Client: The target is a CarD-family transcriptional regulator from Clostridium.
Target sequence: MFKVDEYIMCARNGVCRVIDIVVPDIKRDNNSSEYYKLQPVYDNKSIVYIPVNSDKIIMRELISKEKAKDLINNINLIEDLSFADDKVREQKYKEIIHTYKCKELIKIVKTLYSKKKKSSVEKSRNTTIDNKYLKVAEDYLLGELSISLDISKEEVENYIVESMKRYA
Starting antibody Fv, heavy chain (HC) then light chain (LC): VH: EVQLQQSGPVLVKPGASVKISCKASGYTSTKSDTHWVRQSNGKSLEWIGRIMPETGRKSYKHNFKDKASLTVDKSSSTAYMELHSLTSEDSAVYYCARKFGSYWGQGTTLTVSS VL: QAVVTQESALTTSPGETVTLTCRSSTGPIGIGQFPNWVQEKPDHLFTGLIAGFGRRAPGVPARFSGSLIGDKAALTITGAQTEDEAIYFCALRYDTHRVFGGGTKLTVL

Folding the sequences together gives this model.
Amino acid sequence: MFKVDEYIMCARNGVCRVIDIVVPDIKRDNNSSEYYKLQPVYDNKSIVYIPVNSDKIIMRELISKEKAKDLINNINLIEDLSFADDKVREQKYKEIIHTYKCKELIKIVKTLYSKKKKSSVEKSRNTTIDNKYLKVAEDYLLGELSISLDISKEEVENYIVESMKRYA
Amino acid sequence: EVQLQQSGPVLVKPGASVKISCKASGYTSTKSDTHWVRQSNGKSLEWIGRIMPETGRKSYKHNFKDKASLTVDKSSSTAYMELHSLTSEDSAVYYCARKFGSYWGQGTTLTVSS
Amino acid sequence: QAVVTQESALTTSPGETVTLTCRSSTGPIGIGQFPNWVQEKPDHLFTGLIAGFGRRAPGVPARFSGSLIGDKAALTITGAQTEDEAIYFCALRYDTHRVFGGGTKLTVL
């Protein structure tokens, strides 16, 4: 059970702060279960209510600082993504994103940062698809690592890039 | 070009509070942290703290937690540091820095008479 | 408490390559400590050289480069210029705070 003022990963909402734990007015039948009152960290005008015992929405503690450092420092151990065609590529991106896990999301970020460094003349649809899913993966990954490492998103991005250079 | 313009030199008595400003111009990213550093006696640099405008999160070196208060006004691209309960040991030149030390202000000399 | 150690002074000549080092009392420096390098010229004029992990700050000449060498962070000036005579500070991140070294006075004769 998460505590007030704790930061958590909440699927689709990204990193949220637990503002309160409330028992709202009856929403359905006679169950008066508790709800987390969540504020997305990067959209602080929004409030989200999720049942404490929800089995439909992924809610988890953030990656620890030590595991975040290990993840980035050992980026060479992270699987590179390869794609047979555009349909397989997009489906794989969706599967990875819907895990909401740093270890999975970083696969997209690593792969597409590497791709950006190499010159490519074929950039039409593939570039558009890649950019769409890179942005989504970055928003979740950099957002979580920023809070866990207590550094800016820009610093997280630079950390990843420099770790990749060390093993290139 | 990005320039950080700090407020001018300040001379105050012990026990006073002061507020130092740091206004960015040229490139006004609201996502970049502002760091504050001081240099005493023209020698060592001491990191004071940092404010992240995107999340509102602040961090202070332990000995500055009750000494300094960091804020930012995004509409004017201006960061502020308020220093409280000043003593002669707080006399130093105070700097703001953005983008991890890429850009530095010109410094604000604080003299606490004693 | 972590201590960041730099050479107190170094001397070089125009056109030479010189390397300044930065050591952490807590052990080998990793990229996660965000080694930064800052130049101080007379009258407290500070210029960022290497901002976060060896990235050269905008407008900094290409002769400046940051790296990790062994257990240390390093600032290399390839082909030193007379205007590079200055004091150079290294800063390292420890969790939420940063610690500066004592600075290296570089003389270019």
């Amino acid at each position: 059970m998460f505590k007030v003022d704790e930061y958590i990963m909440c699927a689709r909402n990204g990193v949220c702060r637990v503002i309160d734990i409330v028992v709202p007015d009856i929403k359905r039948d006679n169950n008066s279960s508790e709800y987390y009152k969540l504020q997305p960290v990067y959209d602080n005008k929004s409030i989200v209510y999720i049942p404490v015992n929800s089995d439909k929405i992924i809610m988890r503690e953030l990656i620890s600082k030590e595991k975040a450092k290990d993840l980035i420092n050992n980026i060479n151990l992270i699987e590179d993504l390869s794609f047979a065609d555009d349909k397989v590529r997009e489906q794989k991106y969706k599967e990875i994103i819907h895990t909401y896990k740093c270890k999975e999301l970083i696969k997209i970020v690593k792969t597409l940062y590497s791709k950006k460094k190499k010159s490519s003349v074929e950039k039409s649809r593939n570039t558009t698809i890649d950019n769409k899913y890179l942005k989504v993966a970055e928003d979740y990954l950099l957002g979580e690592l920023s809070i866990s490492l207590d550094i800016s998103k820009e610093e997280v991005e630079n950390y990843i890039v420099e770790s990749m250079k060390r093993y290139a | 070009e990005v320039q950080l313009q700090q407020s001018g030199p300040v001379l105050v008595k012990p026990g006073a509070s002061v507020k130092i400003s740091c206004k960015a111009s040229g490139y006004t990213s609201t996502k970049s942290d502002t760091h504050w550093v001081r240099q005493s006696n023209g020698k060592s640099l001491e990191w004071i703290g940092r404010i992240m405008p995107e999340t509102g999160r602040k961090s202070y070196k332990h000995n500055f937690k009750d000494k300094a208060s960091l804020t930012v006004d995004k509409s004017s691209s201006t960061a502020y540091m308020e220093l409280h309960s000043l003593t002669s040991e707080d006399s130093a030149v105070y700097y703001c820095a953005r983008k991890f030390g890429s850009y530095w202000g010109q410094g604000t000399t604080l003299t606490v008479s004693s | 408490q972590a201590v960041v150690t730099q050479e107190s002074a170094l001397t070089t000549s125009p056109g030479e390559t010189v390397t300044l080092t930065c050591r952490s009392s807590t052990g080998p420096i990793g990229i996660g400590q965000f080694p930064n390098w800052v130049q101080e010229k007379p009258d407290h004029l500070f210029t960022g050289l290497i901002a976060g992990f060896g990235r050269r700050a905008p407008g900094v000449p290409a002769r400046f480069s940051g790296s990790l060498i062994g257990d240390k962070a390093a600032l290399t000036i390839t082909g030193a210029q007379t205007e590079d005579e200055a004091i150079y500070f290294c800063a390292l991140r420890y969790d939420t705070h940063r610690v500066f070294g004592g600075g290296t006075k570089l003389t270019v004769l």
Every structure and every verdict on binding here is computed from a modelled interface, not measured.

Client: Numbering each chain sequentially, the first candidate combines HC D33L in CDR-H1, LC F34K in CDR-L1 and LC R55Y in CDR-L2. How does it compare with the baseline, the starting design?

Consultant: It is far inferior by the score, so the baseline stays. There, HC Asp33 sits near the like-charged target Glu155, LC Phe34 packs against target Ile151, Glu155 and Tyr159, and LC Arg55 hydrogen-bonds to target Asn158. The candidate's modelled pose is too uncertain to read new contacts. One inference is that a charged Lys34 suits Ile151 and Tyr159 poorly, but the three mutations can't be separated.

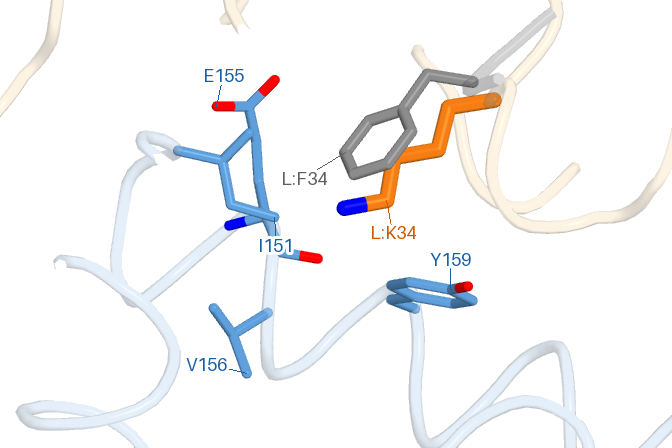
LC F34K laid onto the earlier design's pose, with the old side chain gray, the new one orange and target Ile151, Glu155, Val156 and Tyr159 blue. Throughout, dashed lines are the polar contacts of just the one model drawn; the text follows the consensus of the predictions, so the two can differ.

Client: What about HC R57S with HC S59D, both in CDR-H2?

Consultant: Predicted affinity falls, and the baseline is kept. Arg57 forms a salt bridge with target Asp150, hydrogen-bonds to Tyr7 and packs on Ile147; Ser57 keeps only a hydrogen bond to Asp150. Ser59 also hydrogen-bonds to Asp150, while Asp59 finds no lasting partner. The likely problem is charge: the pair removes a positive group and adds a negative one near an acidic residue.

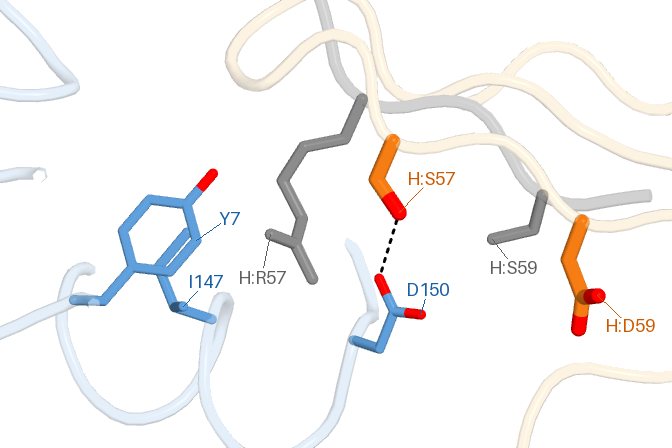
HC R57S and S59D, with target Tyr7, Ile147 and Asp150.

Client: The next candidate carries HC R50Y in CDR-H2, LC G32L in CDR-L1 and LC R55P in CDR-L2. Where does it land?

Consultant: It is inferior by the score, and the baseline doesn't change. Arg50 holds target Asp150 through a salt bridge and a hydrogen bond to its backbone, whereas Tyr50 has only marginal contact there. Leu32 does gain packing on target Lys69 and Tyr159, but Pro55 loses Arg55's contacts with Asn158. Losing the positive charge opposite Asp150 may outweigh the new packing, though the mutations are not tested apart.

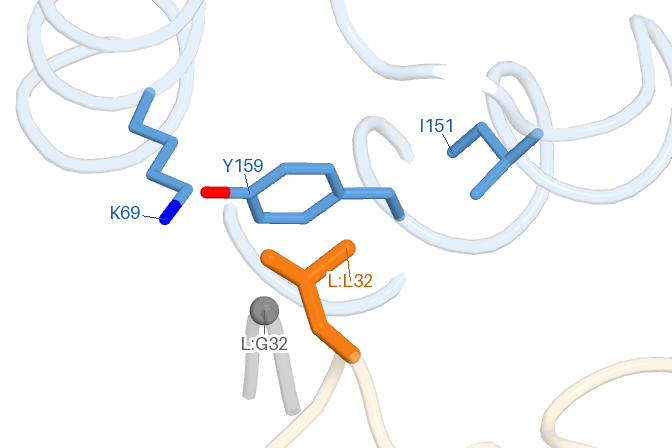
LC G32L, with target Lys69, Ile151 and Tyr159.

Client: HC E54D, in CDR-H2, is a single mutation. What does it do?

Consultant: Predicted affinity barely moves, so the baseline stands. Glu54 packs on target Tyr42 and forms a salt bridge with Lys153. Asp54 has the same charge but is shorter, which probably explains why it only grazes both residues. The score seems to tolerate that loss.

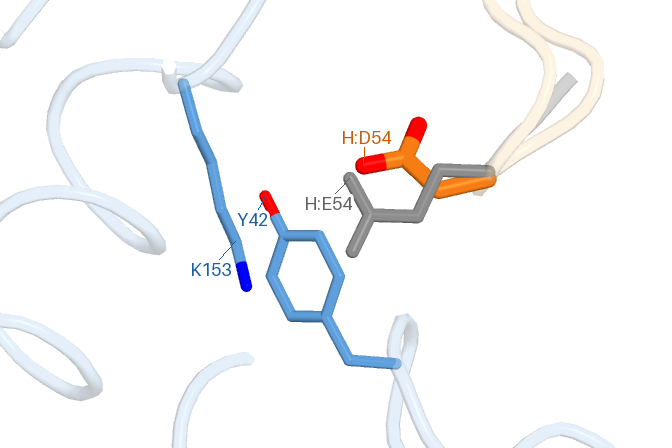
HC E54D, with target Tyr42 and Lys153.

Client: Now HC R50G in CDR-H2 together with LC D95K in CDR-L3?

Consultant: This one is far inferior by the score, and the baseline remains. Arg50 pairs with target Asp150, and LC Asp95 forms salt bridges with target Lys65 and Lys69. No trustworthy contacts can be read from the new model. Charge offers a plausible reason: Gly50 gives up one attraction, and Lys95 would face two lysines. Neither mutation can be blamed alone.

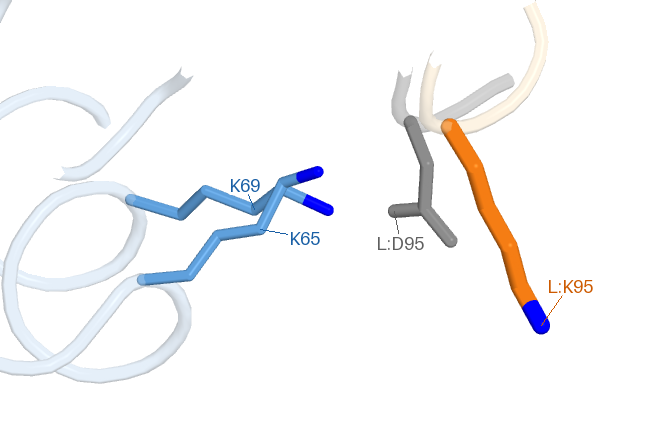
LC D95K, with target Lys65 and Lys69.

Client: And HC F100Y in CDR-H3 with LC F34I in CDR-L1?

Consultant: The pair is level with the baseline by the score and is not adopted. Tyr100 keeps Phe100's packing on target Glu154 and Glu155 and adds hydrogen bonds to Ser152 and Glu154, as its hydroxyl allows. Ile34, meanwhile, makes much weaker contact with Ile151 and Glu155 than Phe34 does. Those changes may offset each other.

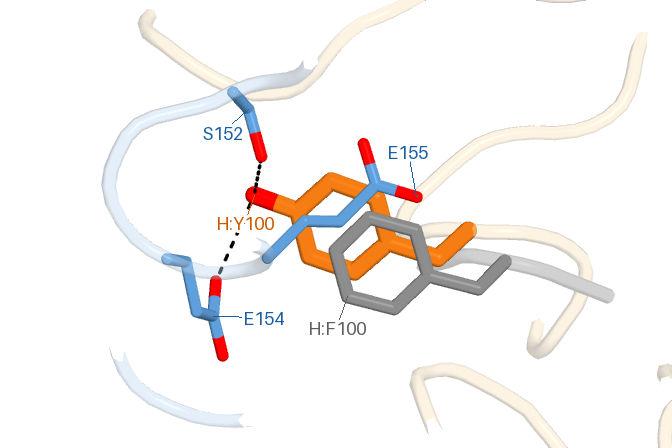
HC F100Y, with target Ser152, Glu154 and Glu155.

Client: How does LC T96D, in CDR-L3, fare?

Consultant: Predicted affinity is essentially unchanged, and the baseline holds. Thr96 packs on target Asp150, and Asp96 still does. It also brings a second negative charge close to that residue, so there is no evident electrostatic benefit to expect.

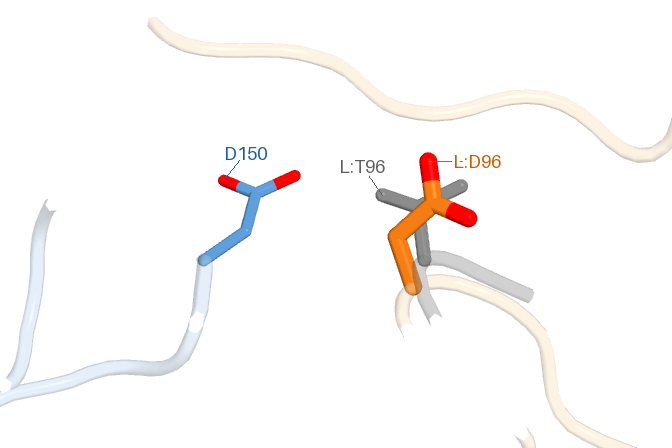
LC T96D, with target Asp150.

Client: Take HC M52I, in CDR-H2, on its own. What happens?

Consultant: The candidate is superior by the score and becomes the new baseline. Met52 packs on target Asp150 and Ile151; Ile52 keeps the contact with Ile151 and shifts the rest to Ser152. A compact, branched hydrophobic side chain may simply suit Ile151 better than a long, flexible one.

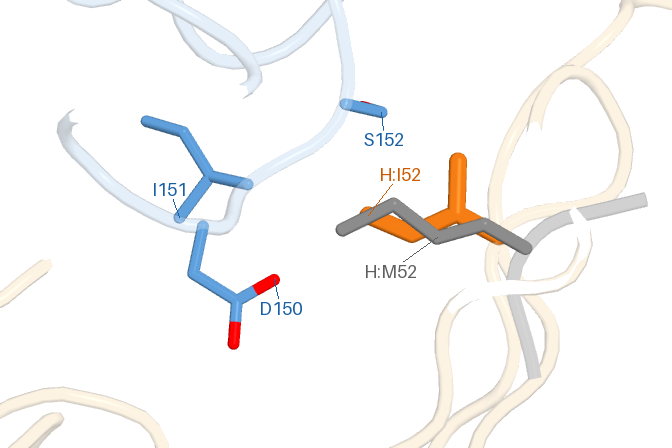
HC M52I, with target Asp150, Ile151 and Ser152.

Client: From that baseline, consider HC I52T and HC R57Y in CDR-H2 with LC R98E in CDR-L3.

Consultant: Predicted affinity falls sharply, so the Ile52 baseline is retained. Before the change, Ile52 packs on target Ile151 and Ser152, Arg57 pairs with Asp150, and LC Arg98 forms a salt bridge with Glu155. The new pose is not reliable enough to show what replaces them. Glu98 would set like charge against Glu155, a possible contributor, but the trio hides each mutation's share.

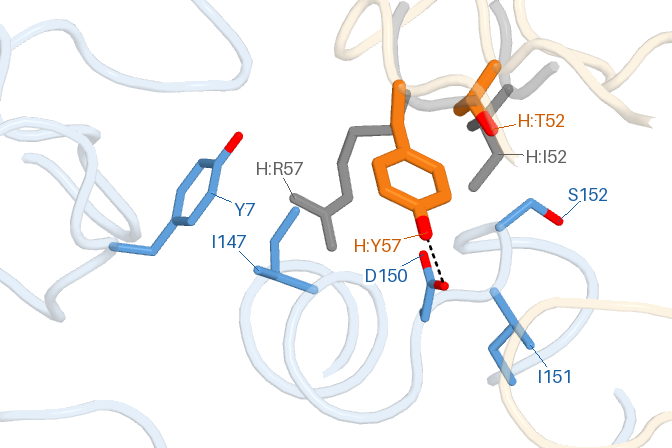
HC R57Y and I52T, with target Tyr7, Ile147, Asp150, Ile151 and Ser152.

Client: What do HC K99S in CDR-H3 and LC F53W in CDR-L2 do together?

Consultant: They leave the score about where it was, and the baseline stays. Lys99 packs on target Glu154 and forms a salt bridge with it, while Ser99 hardly reaches it. Trp53 packs on Glu162 just as Phe53 does, plausibly because both are large aromatics. Elsewhere, HC Asp33 gains packing on Ser152 and HC Arg57 a hydrogen bond to the backbone of Ile147, which may help cover the lost salt bridge.

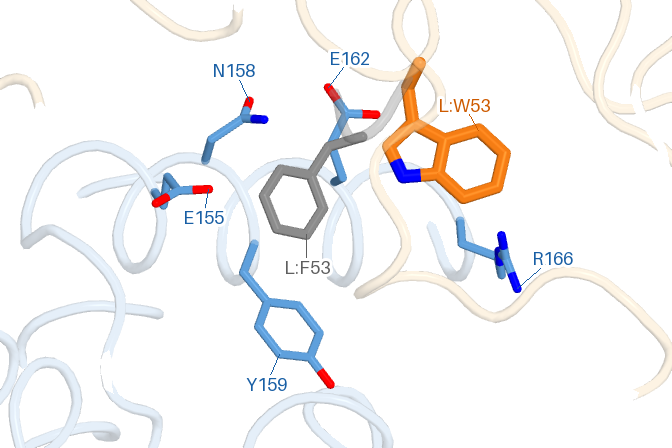
LC F53W, with target Glu155, Asn158, Tyr159, Glu162 and Arg166.

Client: Does LC T96D behave differently now that HC Ile52 is in place?

Consultant: No, it again matches the baseline by the score and is not carried forward. Asp96 keeps Thr96's packing on target Asp150 but sits close to its like charge, the same picture as before. Retained packing may be enough to offset that repulsion.

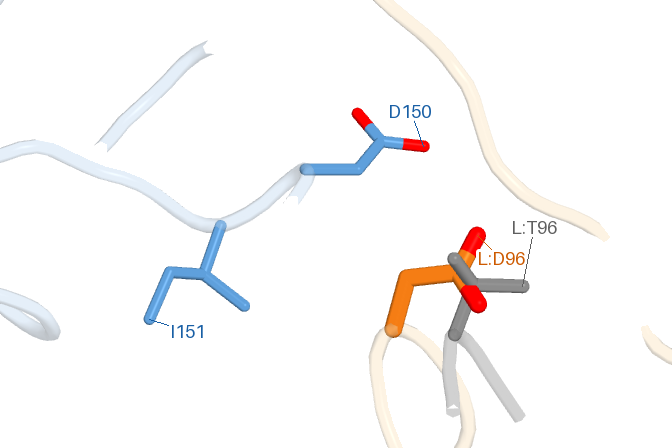
LC T96D in the newer baseline, with target Asp150 and Ile151.

Client: Then HC R57T, in CDR-H2, by itself?

Consultant: It is inferior by the score, and the baseline is unchanged. Arg57's salt bridge with target Asp150, hydrogen bond to Tyr7 and packing on Ile147 all go, leaving Thr57 with a faint contact to Asp150. Since nothing else is mutated, the drop belongs to this position. Thr is shorter and uncharged, which likely accounts for it.

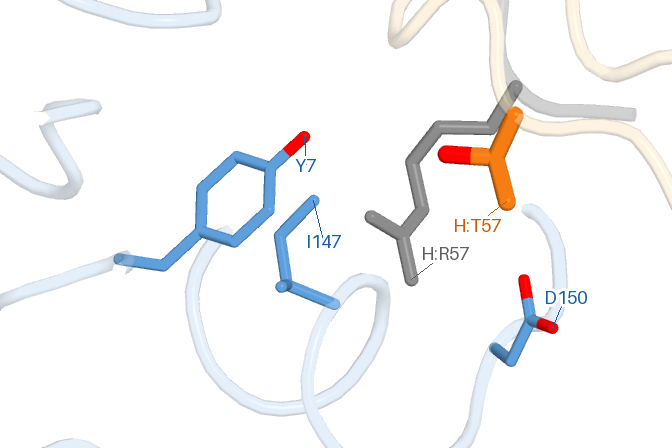
HC R57T, with target Tyr7, Ile147 and Asp150.

Client: Next, LC G54S in CDR-L2 and LC T96S in CDR-L3.

Consultant: Predicted affinity rises, and this candidate is the new baseline. Gly54 has no steady target contact, but Ser54 hydrogen-bonds to target Glu162 through its backbone and makes a further hydrogen bond there. Ser96 keeps the packing on Asp150 and adds a hydrogen bond. Small hydroxyl side chains plausibly suit these acidic neighbors, though the pair shares the credit.

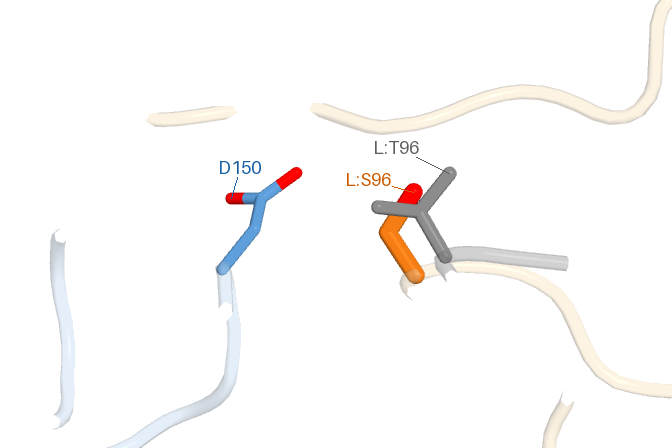
LC T96S, with target Asp150.

Client: What if HC S59Y in CDR-H2 and HC F100H in CDR-H3 are combined with LC S54G, which restores the original glycine in CDR-L2?

Consultant: The result is inferior by the score, so the baseline with Ser54 and Ser96 stays. Tyr59 gains packing and a hydrogen bond at target Asp150, where Ser59 has no steady contact. His100 hydrogen-bonds to Glu154 but loses Phe100's packing on Asn158, and Gly54 loses the hydrogen bonds to Glu162. Those losses may outweigh Tyr59's gains, but their separate effects are unknown.

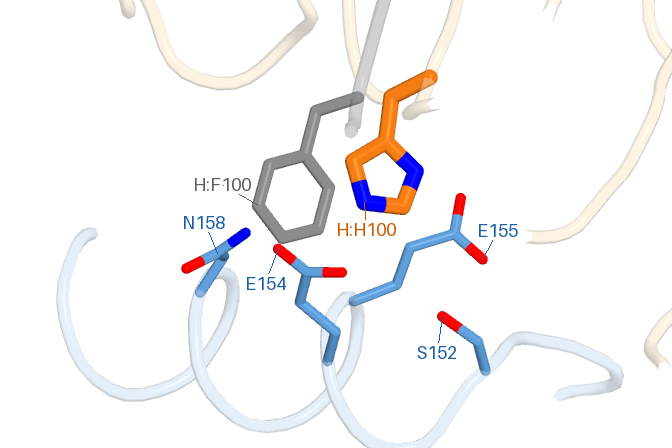
HC F100H, with target Ser152, Glu154, Glu155 and Asn158.

Client: How about HC G101F in CDR-H3 with LC I31P and LC F34G in CDR-L1?

Consultant: This candidate is superior by the score and takes over as the baseline. Phe101 has no steady target contact, as with Gly101. Pro31 preserves Ile31's packing on target Tyr159, Glu162, Ser163 and Arg166, perhaps because it is also nonpolar. Gly34 gives up Phe34's packing and only grazes Glu162. The backbones of LC Ile29 and Phe53 gain hydrogen bonds to Arg166 and Glu162, but Ser54 loses its own to Glu162. The contacts don't clearly explain the net gain or which mutation drives it.

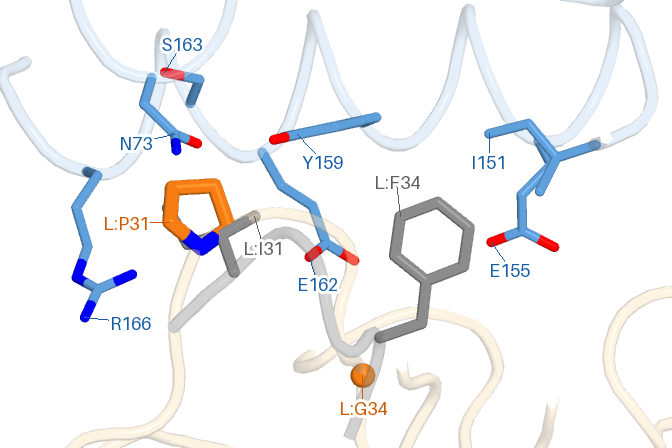
LC I31P and F34G, with target Asn73, Ile151, Glu155, Tyr159, Glu162, Ser163 and Arg166.

Client: And LC R98W, in CDR-L3?

Consultant: It scores on a par with the baseline, which therefore stays. Arg98's salt bridge with target Glu155 is reduced to a slight contact by Trp98, an uncharged side chain. HC Asp33 gains a hydrogen bond to Ser152, which may compensate.

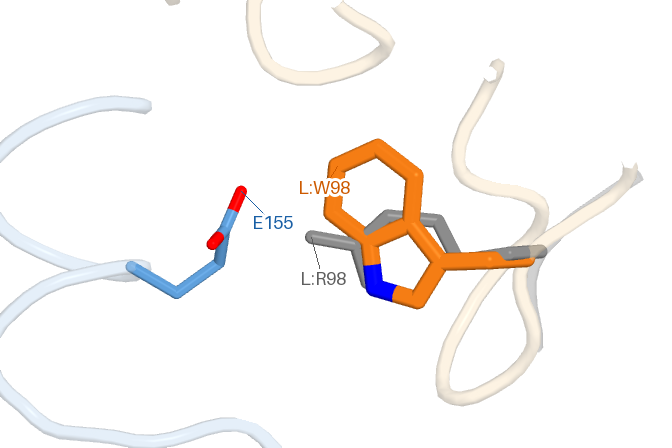
LC R98W, with target Glu155.

Client: Which design is best overall, and what does it carry?

Consultant: The best is the last baseline, with HC M52I and G101F and LC I31P, F34G, G54S and T96S. It is far superior to the starting design by the score.
Final design, HC then LC: VH: EVQLQQSGPVLVKPGASVKISCKASGYTSTKSDTHWVRQSNGKSLEWIGRIIPETGRKSYKHNFKDKASLTVDKSSSTAYMELHSLTSEDSAVYYCARKFFSYWGQGTTLTVSS VL: QAVVTQESALTTSPGETVTLTCRSSTGPIGPGQGPNWVQEKPDHLFTGLIAGFSRRAPGVPARFSGSLIGDKAALTITGAQTEDEAIYFCALRYDSHRVFGGGTKLTVL

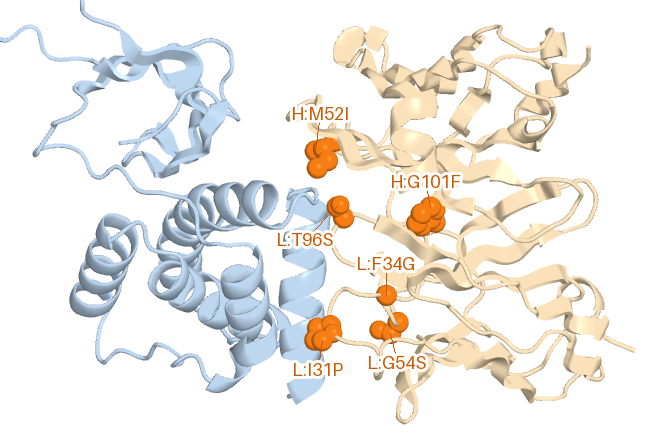
The whole final complex, target pale blue and binder pale orange, with the side chains that differ from the start as orange spheres.

Client: So what does this target want from a binder?

Consultant: The predictions favor positive charge from the heavy chain at target Asp150. HC Arg57 has the firmest support: Thr alone lowers the score, and Ser and Tyr appear only in inferior combinations. HC Arg50 looks similar, but its replacements are never tested alone. Between them, HC 52 favors a compact hydrophobic, with Ile beating Met directly.

On the light chain, an acid at 95 suits target Lys65 and Lys69; reversing it is best avoided, though that evidence comes from a pair. At 98, Arg pairs with Glu155, yet Trp scores equally well; Glu appears only in a far inferior trio. Position 96 accepts small or acidic side chains against Asp150, and Ser belongs to a superior pair.

Around the target's Tyr159 to Arg166 stretch, a nonpolar residue at LC 31 and an aromatic at LC 53 maintain packing. LC 34 needs no large side chain, but Lys there is a risk. At HC 100, Phe or Tyr looks safer than His, again with doubt because mutations came together. Contacts alone are an imperfect guide: HC Glu54 and Lys99 can lose salt bridges with little predicted cost, the latter alongside a second mutation.